Designing a minibinder against CbpM

An arginine stands out on the helical binding site of the chaperone modulatory protein CbpM from Rhodospirillales. In the starting complex with a 94-residue minibinder, it makes salt bridges, hydrogen-bonds to backbone and lies against aromatic rings. All structures and binding changes here are computed predictions, not measurements.

Target: MIGIEVVVGQLSGLTRQDLERWISNQWVRPDIDDGTYVFREIDFARVRLIQELRDELLVNEEALPVVLLLLDQLYDQRRKMRELCDALRRTAPDDLRRKLAQHLVQSAL

Starting binder: SFIRFLLRLARSDDYEFYRTVFRMLRRFGLSRDEFSFFIDFLNFAENYFDLVFGSDDYEDEAVDEIRDIAEDNPRASRLIRRLERDHERDQARR

Co-folded model of the target and the binder:
């Protein structure tokens, strides 16, 4: 876990003002411990994602909340699909699982 | 192999997945059609692996099967060979 000054120091081109604004907008939600922000590894990864969207993909600040919302929905859908596939692997007969996998090949590729 | 890299990318946590995908898009300059197919291929690989092999220990076997499936599809083969060359060139610069 790291503080806001360490995060800003580790990410070239990131200002404390930008990061505080992102926290205020709830685009990243670090923990608060004893009145100071504490970033877990997942919080740091989100800060890097937001910075890359802004600086490398040139998503303007007005579009960032929309993009982040859509990405969060895609994360949720991917997680749910992984959970469904895992449940099927644990419970479905091998023949059914193989048929479903063959369908994925035909549909996706 | 590059298929192994793609499988591990497909199975990574979501922030690292999209972060890496965005870096590949920027660095390798995929066309819209290539990018769409690349995302479809990664999603296919993840779901196929989870459905057939699960989250554990069969990575080598999954890599071999996904490679065989990709080799049977000319579009997948062409894209994967291009990305493999660009990826190895990029690693050689590091």

That arginine is target Arg78, and binder helices 2 and 3 both reach it. Every replacement is made in the binder, on the running best, which is initially the starting design.

Mutant 1 combines p.Leu51Phe and p.Phe53Ile in helix 3. Leu51 nestles among target Cys85, Leu88, Leu100 and Ala101, while Phe53 grazes target Arg89. The variant is predicted to lose much of its affinity. No reliable bound arrangement emerges; a ring may be too bulky for the leucine's pocket.

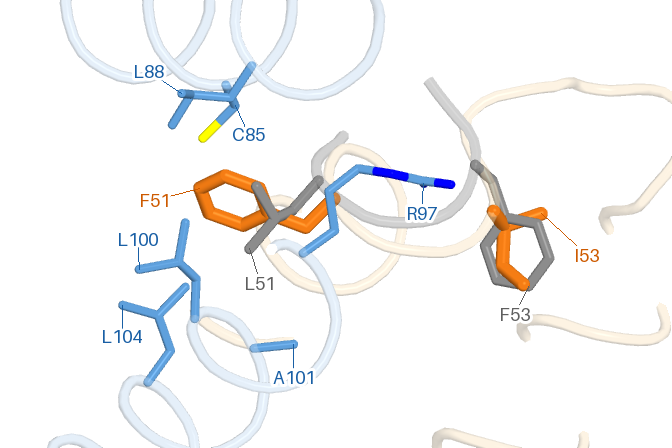
Replacements p.Leu51Phe and p.Phe53Ile, old side chains gray and new orange, with target Cys85, Leu88 and Leu100 in blue. Here and below, any dashes link polar atoms that lie close in one sampled model; the description keeps to bonds found in a majority of the models.

Mutant 2 pairs p.Asn43Glu with p.Leu51Asp. Asn43, in helix 3, brushes target Arg78, and Leu51 fills the pocket just described. Predicted binding verdict: greatly worsened. The binder cannot be placed confidently, plausibly because burying a carboxylate strips away its water without compensation.

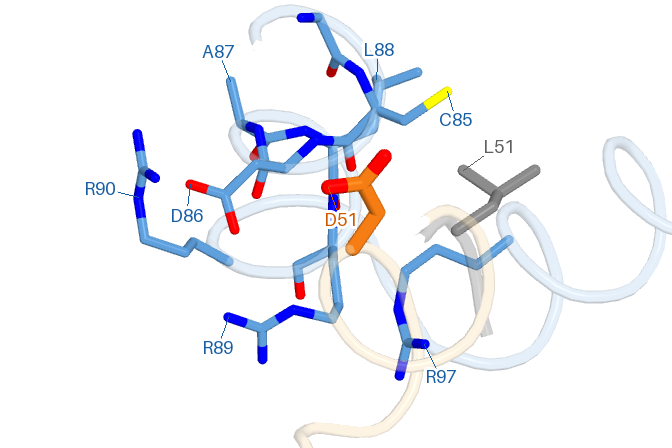
Replacement p.Leu51Asp on the earlier pose, near target Cys85 and Leu88.

Mutant 3 makes p.Asp14Pro and p.Arg26Glu in helix 2. Asp14 touches target Tyr75 and forms salt bridges with Arg78 and Arg82; binder Arg26 rests against target Glu56. What the variant does to modelled binding is reduce it sharply. Its contacts are uncertain, but Glu26 could repel the target's glutamate.

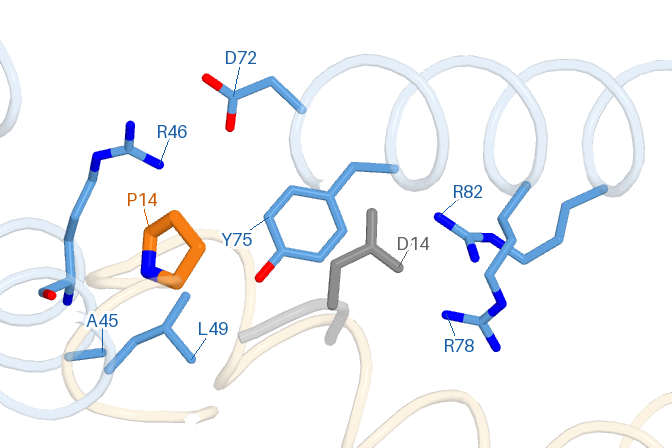
Replacement p.Asp14Pro on the earlier pose, near target Tyr75, Arg78 and Arg82.

Mutant 4 joins p.Asp14Pro to p.Phe17Leu. Both original residues meet target Arg78 from helix 2, one by charge and one by packing. There is reason to expect much weaker binding. No dependable pose results, and disturbing both of these arginine partners together may be the cost.

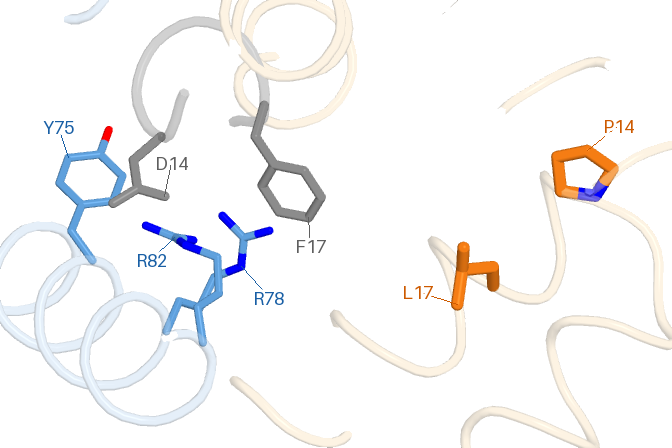
Replacements p.Asp14Pro and p.Phe17Leu on the earlier pose, near target Tyr75 and Arg78.

Mutant 5 carries p.Tyr18Leu and p.Phe37Tyr. Tyr18, in helix 2, lies against target Leu71, Leu74, Tyr75 and Arg78; Phe37, in helix 3, meets target Leu109. Predicted consequence: greatly weakened binding. The complex is unresolved, but leucine probably cannot cover the surface that the tyrosine ring spans.

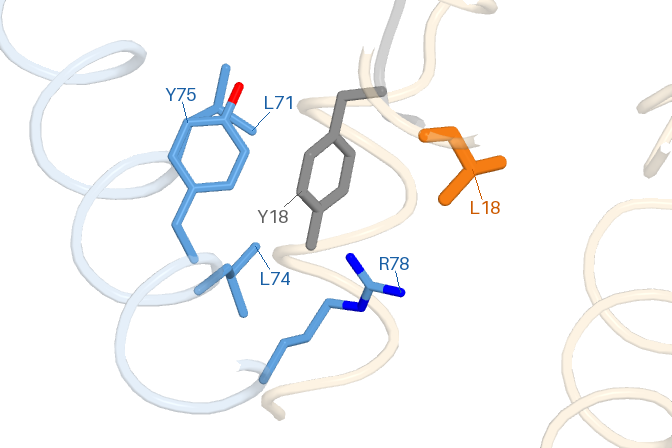
Replacement p.Tyr18Leu on the earlier pose, near target Leu71 and Tyr75.

Mutant 6 introduces p.Arg26Tyr and p.Asn47Asp. Arg26 touches target Glu56, and Asn47, in helix 3, touches target Met81 and Cys85. If the binder takes on both, its engagement is predicted to be severely impaired. No trustworthy contacts remain to inspect, though removing a positive charge beside the glutamate may matter.

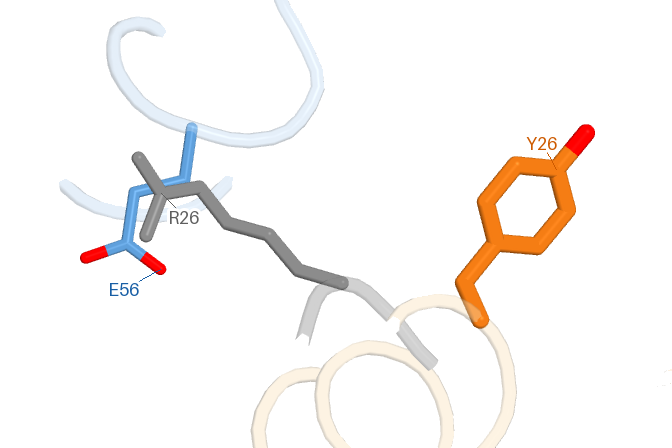
Replacement p.Arg26Tyr on the earlier pose, near target Glu56.

Mutant 7 has p.Glu46Met and p.Leu51Arg in helix 3. Glu46 pairs with target Arg78 and Arg82, while Leu51 occupies its nonpolar pocket. The variant is expected to lose affinity heavily. Its placement is uncertain; it presumably gives up salt bridges while forcing a charge into a greasy site.

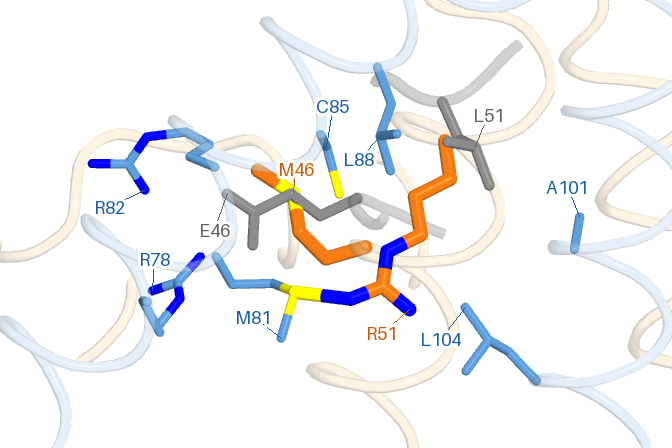
Replacements p.Leu51Arg and p.Glu46Met, with target Arg78, Arg82 and Leu88.

Mutant 8 combines p.Asp14Pro and p.Phe17Glu, again changing two partners of target Arg78. Computed binding verdict: greatly worsened. Pro14 still touches target Tyr75, and Glu17 forms a salt bridge with Arg78, but binder Ala10 and Tyr18 lose their contacts with that arginine. A new ion pair apparently need not repay what is lost around it.

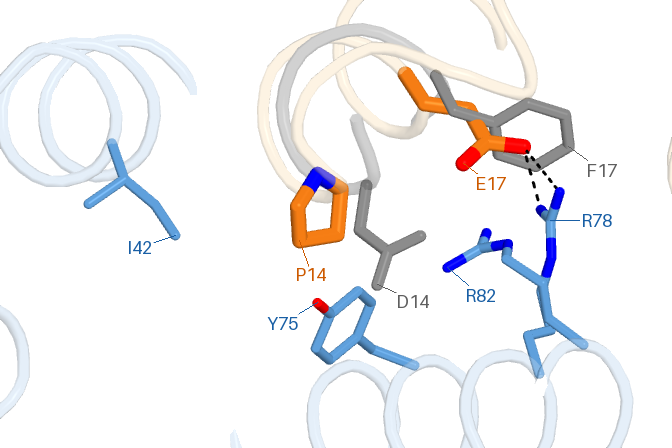
Replacements p.Asp14Pro and p.Phe17Glu, with target Tyr75, Arg78 and Arg82.

Mutant 9 makes p.Val52Glu in helix 3 and p.Ile69Met in helix 4. The original residues lean on target Arg98 and Val105, respectively. What the variant does to predicted binding is reduce it greatly. Without a credible pose the cause stays open, though both sites may prefer compact, branched side chains.

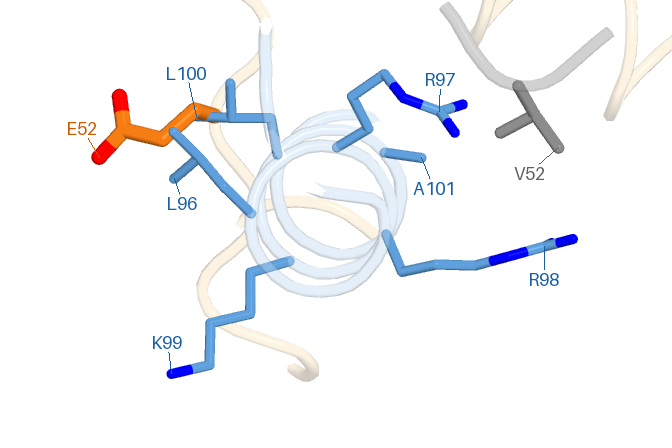
Replacement p.Val52Glu on the earlier pose, near target Arg97 and Arg98.

Mutant 10 pairs p.Phe44Met with p.Asn47Asp in helix 3. Phe44 contacts target Leu104, Val105, Ala108 and Leu109, and Asn47 contacts target Met81 and Cys85. There is reason to expect stronger binding, and both replacements enter the running best. Met44 retains target Val105 and Ala108, Asp47 keeps the asparagine's neighbours, and binder Asp50 gains a backbone hydrogen bond with target Arg89. Flexible methionine may fit more easily, and aspartate may suit the arginine-rich surroundings, but neither is tested alone. Since mutant 6 also contains Asp47, suspicion there shifts toward Tyr26.

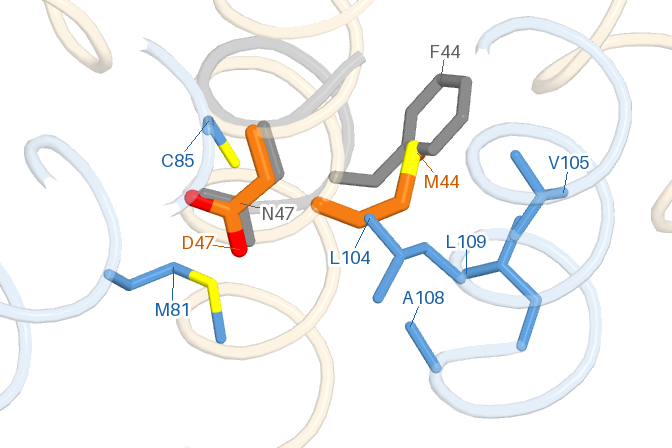
Replacements p.Phe44Met and p.Asn47Asp, with target Met81, Cys85, Val105 and Ala108.

Mutant 11 carries p.Asp40Ala and p.Glu65Lys. Asp40, in helix 3, skims target Ala108; Glu65, in helix 4, pairs with target Arg98. Predicted consequence: roughly preserved binding, so the running best stands. Ala40 stays marginal, and Lys65 has no steady partner. The lost salt bridge may be dispensable, or offset by new packing elsewhere.

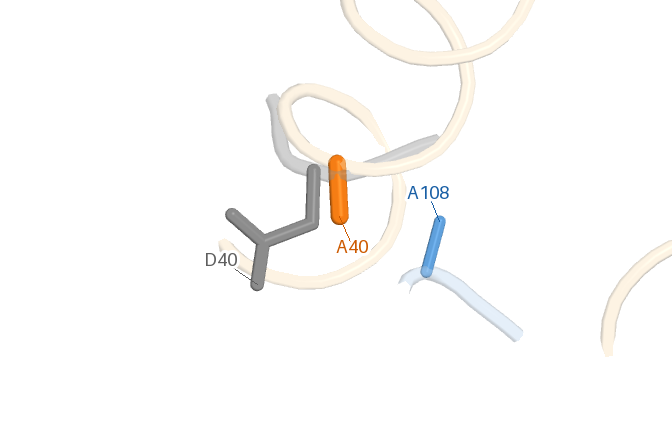
Replacement p.Asp40Ala, with target Ala108.

Mutant 12 introduces p.Asp14Pro and p.Ile39Val. Asp14 meets target Tyr75, Arg78 and Arg82, whereas Ile39, in helix 3, has no lasting target contact. With both replacements, modelled engagement is enhanced, and this becomes the running best. Pro14 keeps only target Tyr75, and Val39 stays off the interface. Binder Tyr18 gains packing against target Leu49 and hydrogen bonds to the backbone of target Leu71 and Tyr75.

Proline often suits the start of a helix and may help seat helix 2, although Val39 could contribute. The earlier proline mutants also alter binder position 17 or 26 and lack Met44 and Asp47, which may explain the difference. Mutant 8 gains the same tyrosine hydrogen bonds, so those alone are not enough.

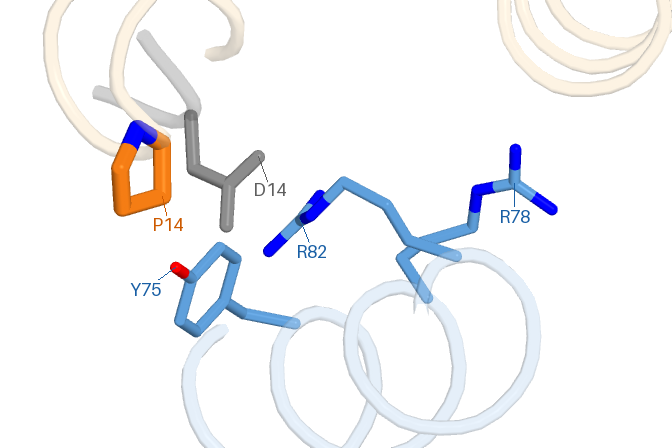
Replacement p.Asp14Pro, with target Tyr75, Arg78 and Arg82.

Mutant 13 has p.Arg26Tyr and p.Asp40Ser. Arg26 now forms a salt bridge with target Glu56 and touches Leu57 beside it; Asp40 just reaches target Ala108. The variant is predicted to lose much affinity, and finds no convincing pose. Because position 40 tolerates alanine in mutant 11, the arginine's removal is the likelier cause.

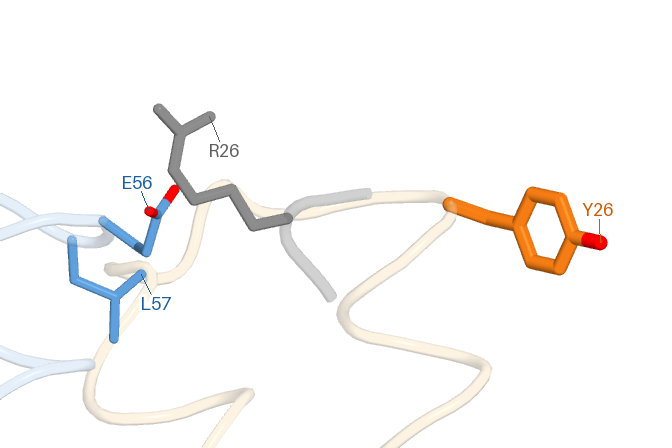
Replacement p.Arg26Tyr on the earlier pose, near target Glu56 and Leu57.

Mutant 14 combines p.Leu51Glu and p.Asn73Trp. Leu51 sits in the pocket by target Leu88, and Asn73, in a binder loop, touches target Leu109. Predicted binding verdict: greatly worsened. The geometry is unreliable, but a buried charge is again a reasonable explanation.

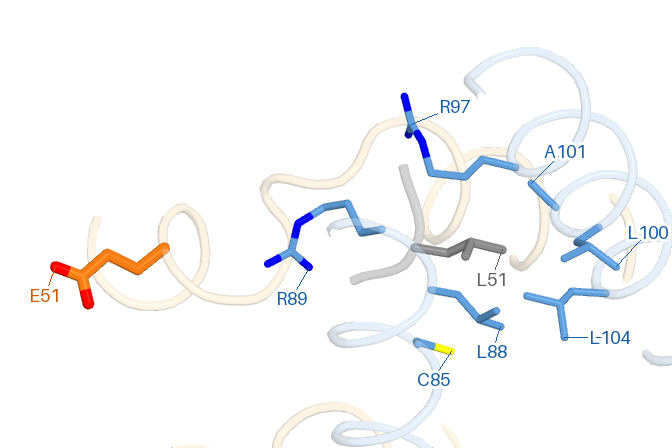
Replacement p.Leu51Glu on the earlier pose, near target Cys85, Leu88 and Leu100.

Mutant 15 makes p.Tyr18Arg and p.Glu65Ser. Tyr18 packs against target Leu49 and Leu71 and hydrogen-bonds to target backbone; Glu65 pairs with target Arg98. The computed effect on binding is a steep reduction, with no well-defined complex. As mutant 11 does without Glu65, the likelier problem is an arginine among leucines.

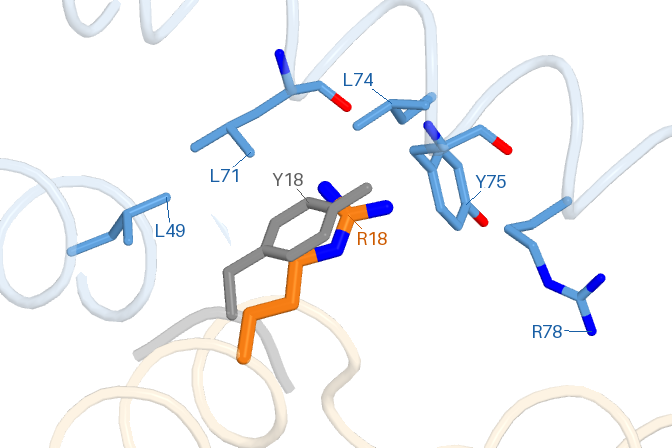
Replacement p.Tyr18Arg on the earlier pose, near target Leu49, Leu71 and Tyr75.

Mutant 16 pairs p.Phe37Trp with p.Val52Met. Phe37 rests on target Leu109, and Val52 shares a backbone hydrogen bond with target Arg97. There is reason to expect weaker binding. Trp37 trades its packing for a hydrogen bond to the backbone of target Ala108, while Met52 lies against target Arg98 and Ala101. The larger side chains may fit less well, though the contacts do not clearly explain the loss.

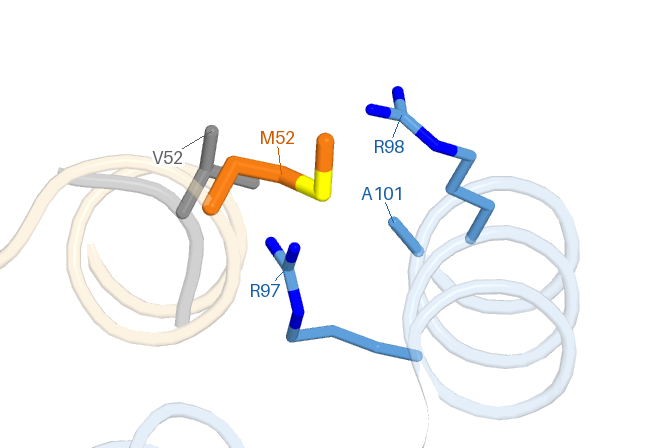
Replacement p.Val52Met, with target Arg97, Arg98 and Ala101.

Mutant 17 carries p.Asp47Glu and p.Asn73Val. Asp47 now pairs with target Arg78 besides touching Met81 and Cys85; binder Asn73 meets target Leu109. Expected consequence: greatly weakened binding. The binder shifts, and neither new residue holds a steady contact. Glutamate keeps the charge, so length may matter at position 47, although the loop replacement could also be responsible.

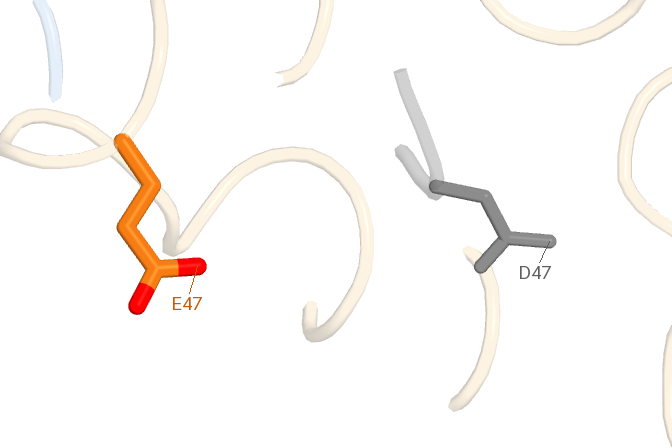
Replacement p.Asp47Glu, with the old binder laid onto the new pose.

The overall best is mutant 12, which carries p.Asp14Pro, p.Ile39Val, p.Phe44Met and p.Asn47Asp. It is predicted to bind far better than the starting design, with a confidently modelled interface.

Final binder: SFIRFLLRLARSDPYEFYRTVFRMLRRFGLSRDEFSFFVDFLNMAEDYFDLVFGSDDYEDEAVDEIRDIAEDNPRASRLIRRLERDHERDQARR

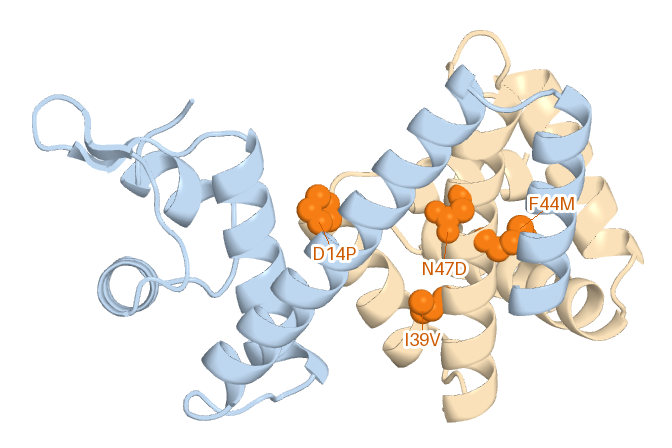
The final complex, target pale blue and binder pale orange, with side chains that differ from the start as orange spheres.

On binder helix 2, the predictions favor aromatic Tyr15, Tyr18 and Phe22 around target Leu49, and Arg26 beside target Glu56. Pro14 is favored only in a design that retains Phe17 and Arg26. On helix 3, they favor acidic Glu46 and short, acidic Asp47 by target Arg78, nonpolar Phe37 and Met44 toward the target's C-terminus, and Leu51 in the pocket by target Leu88.

Since replacements always come in pairs, rules for single positions remain inferences. With that caution, the predictions argue against charge or an aromatic ring at binder position 51, losing the rings at 17 or 18, removing the arginine at 26, and lengthening the acid at 47.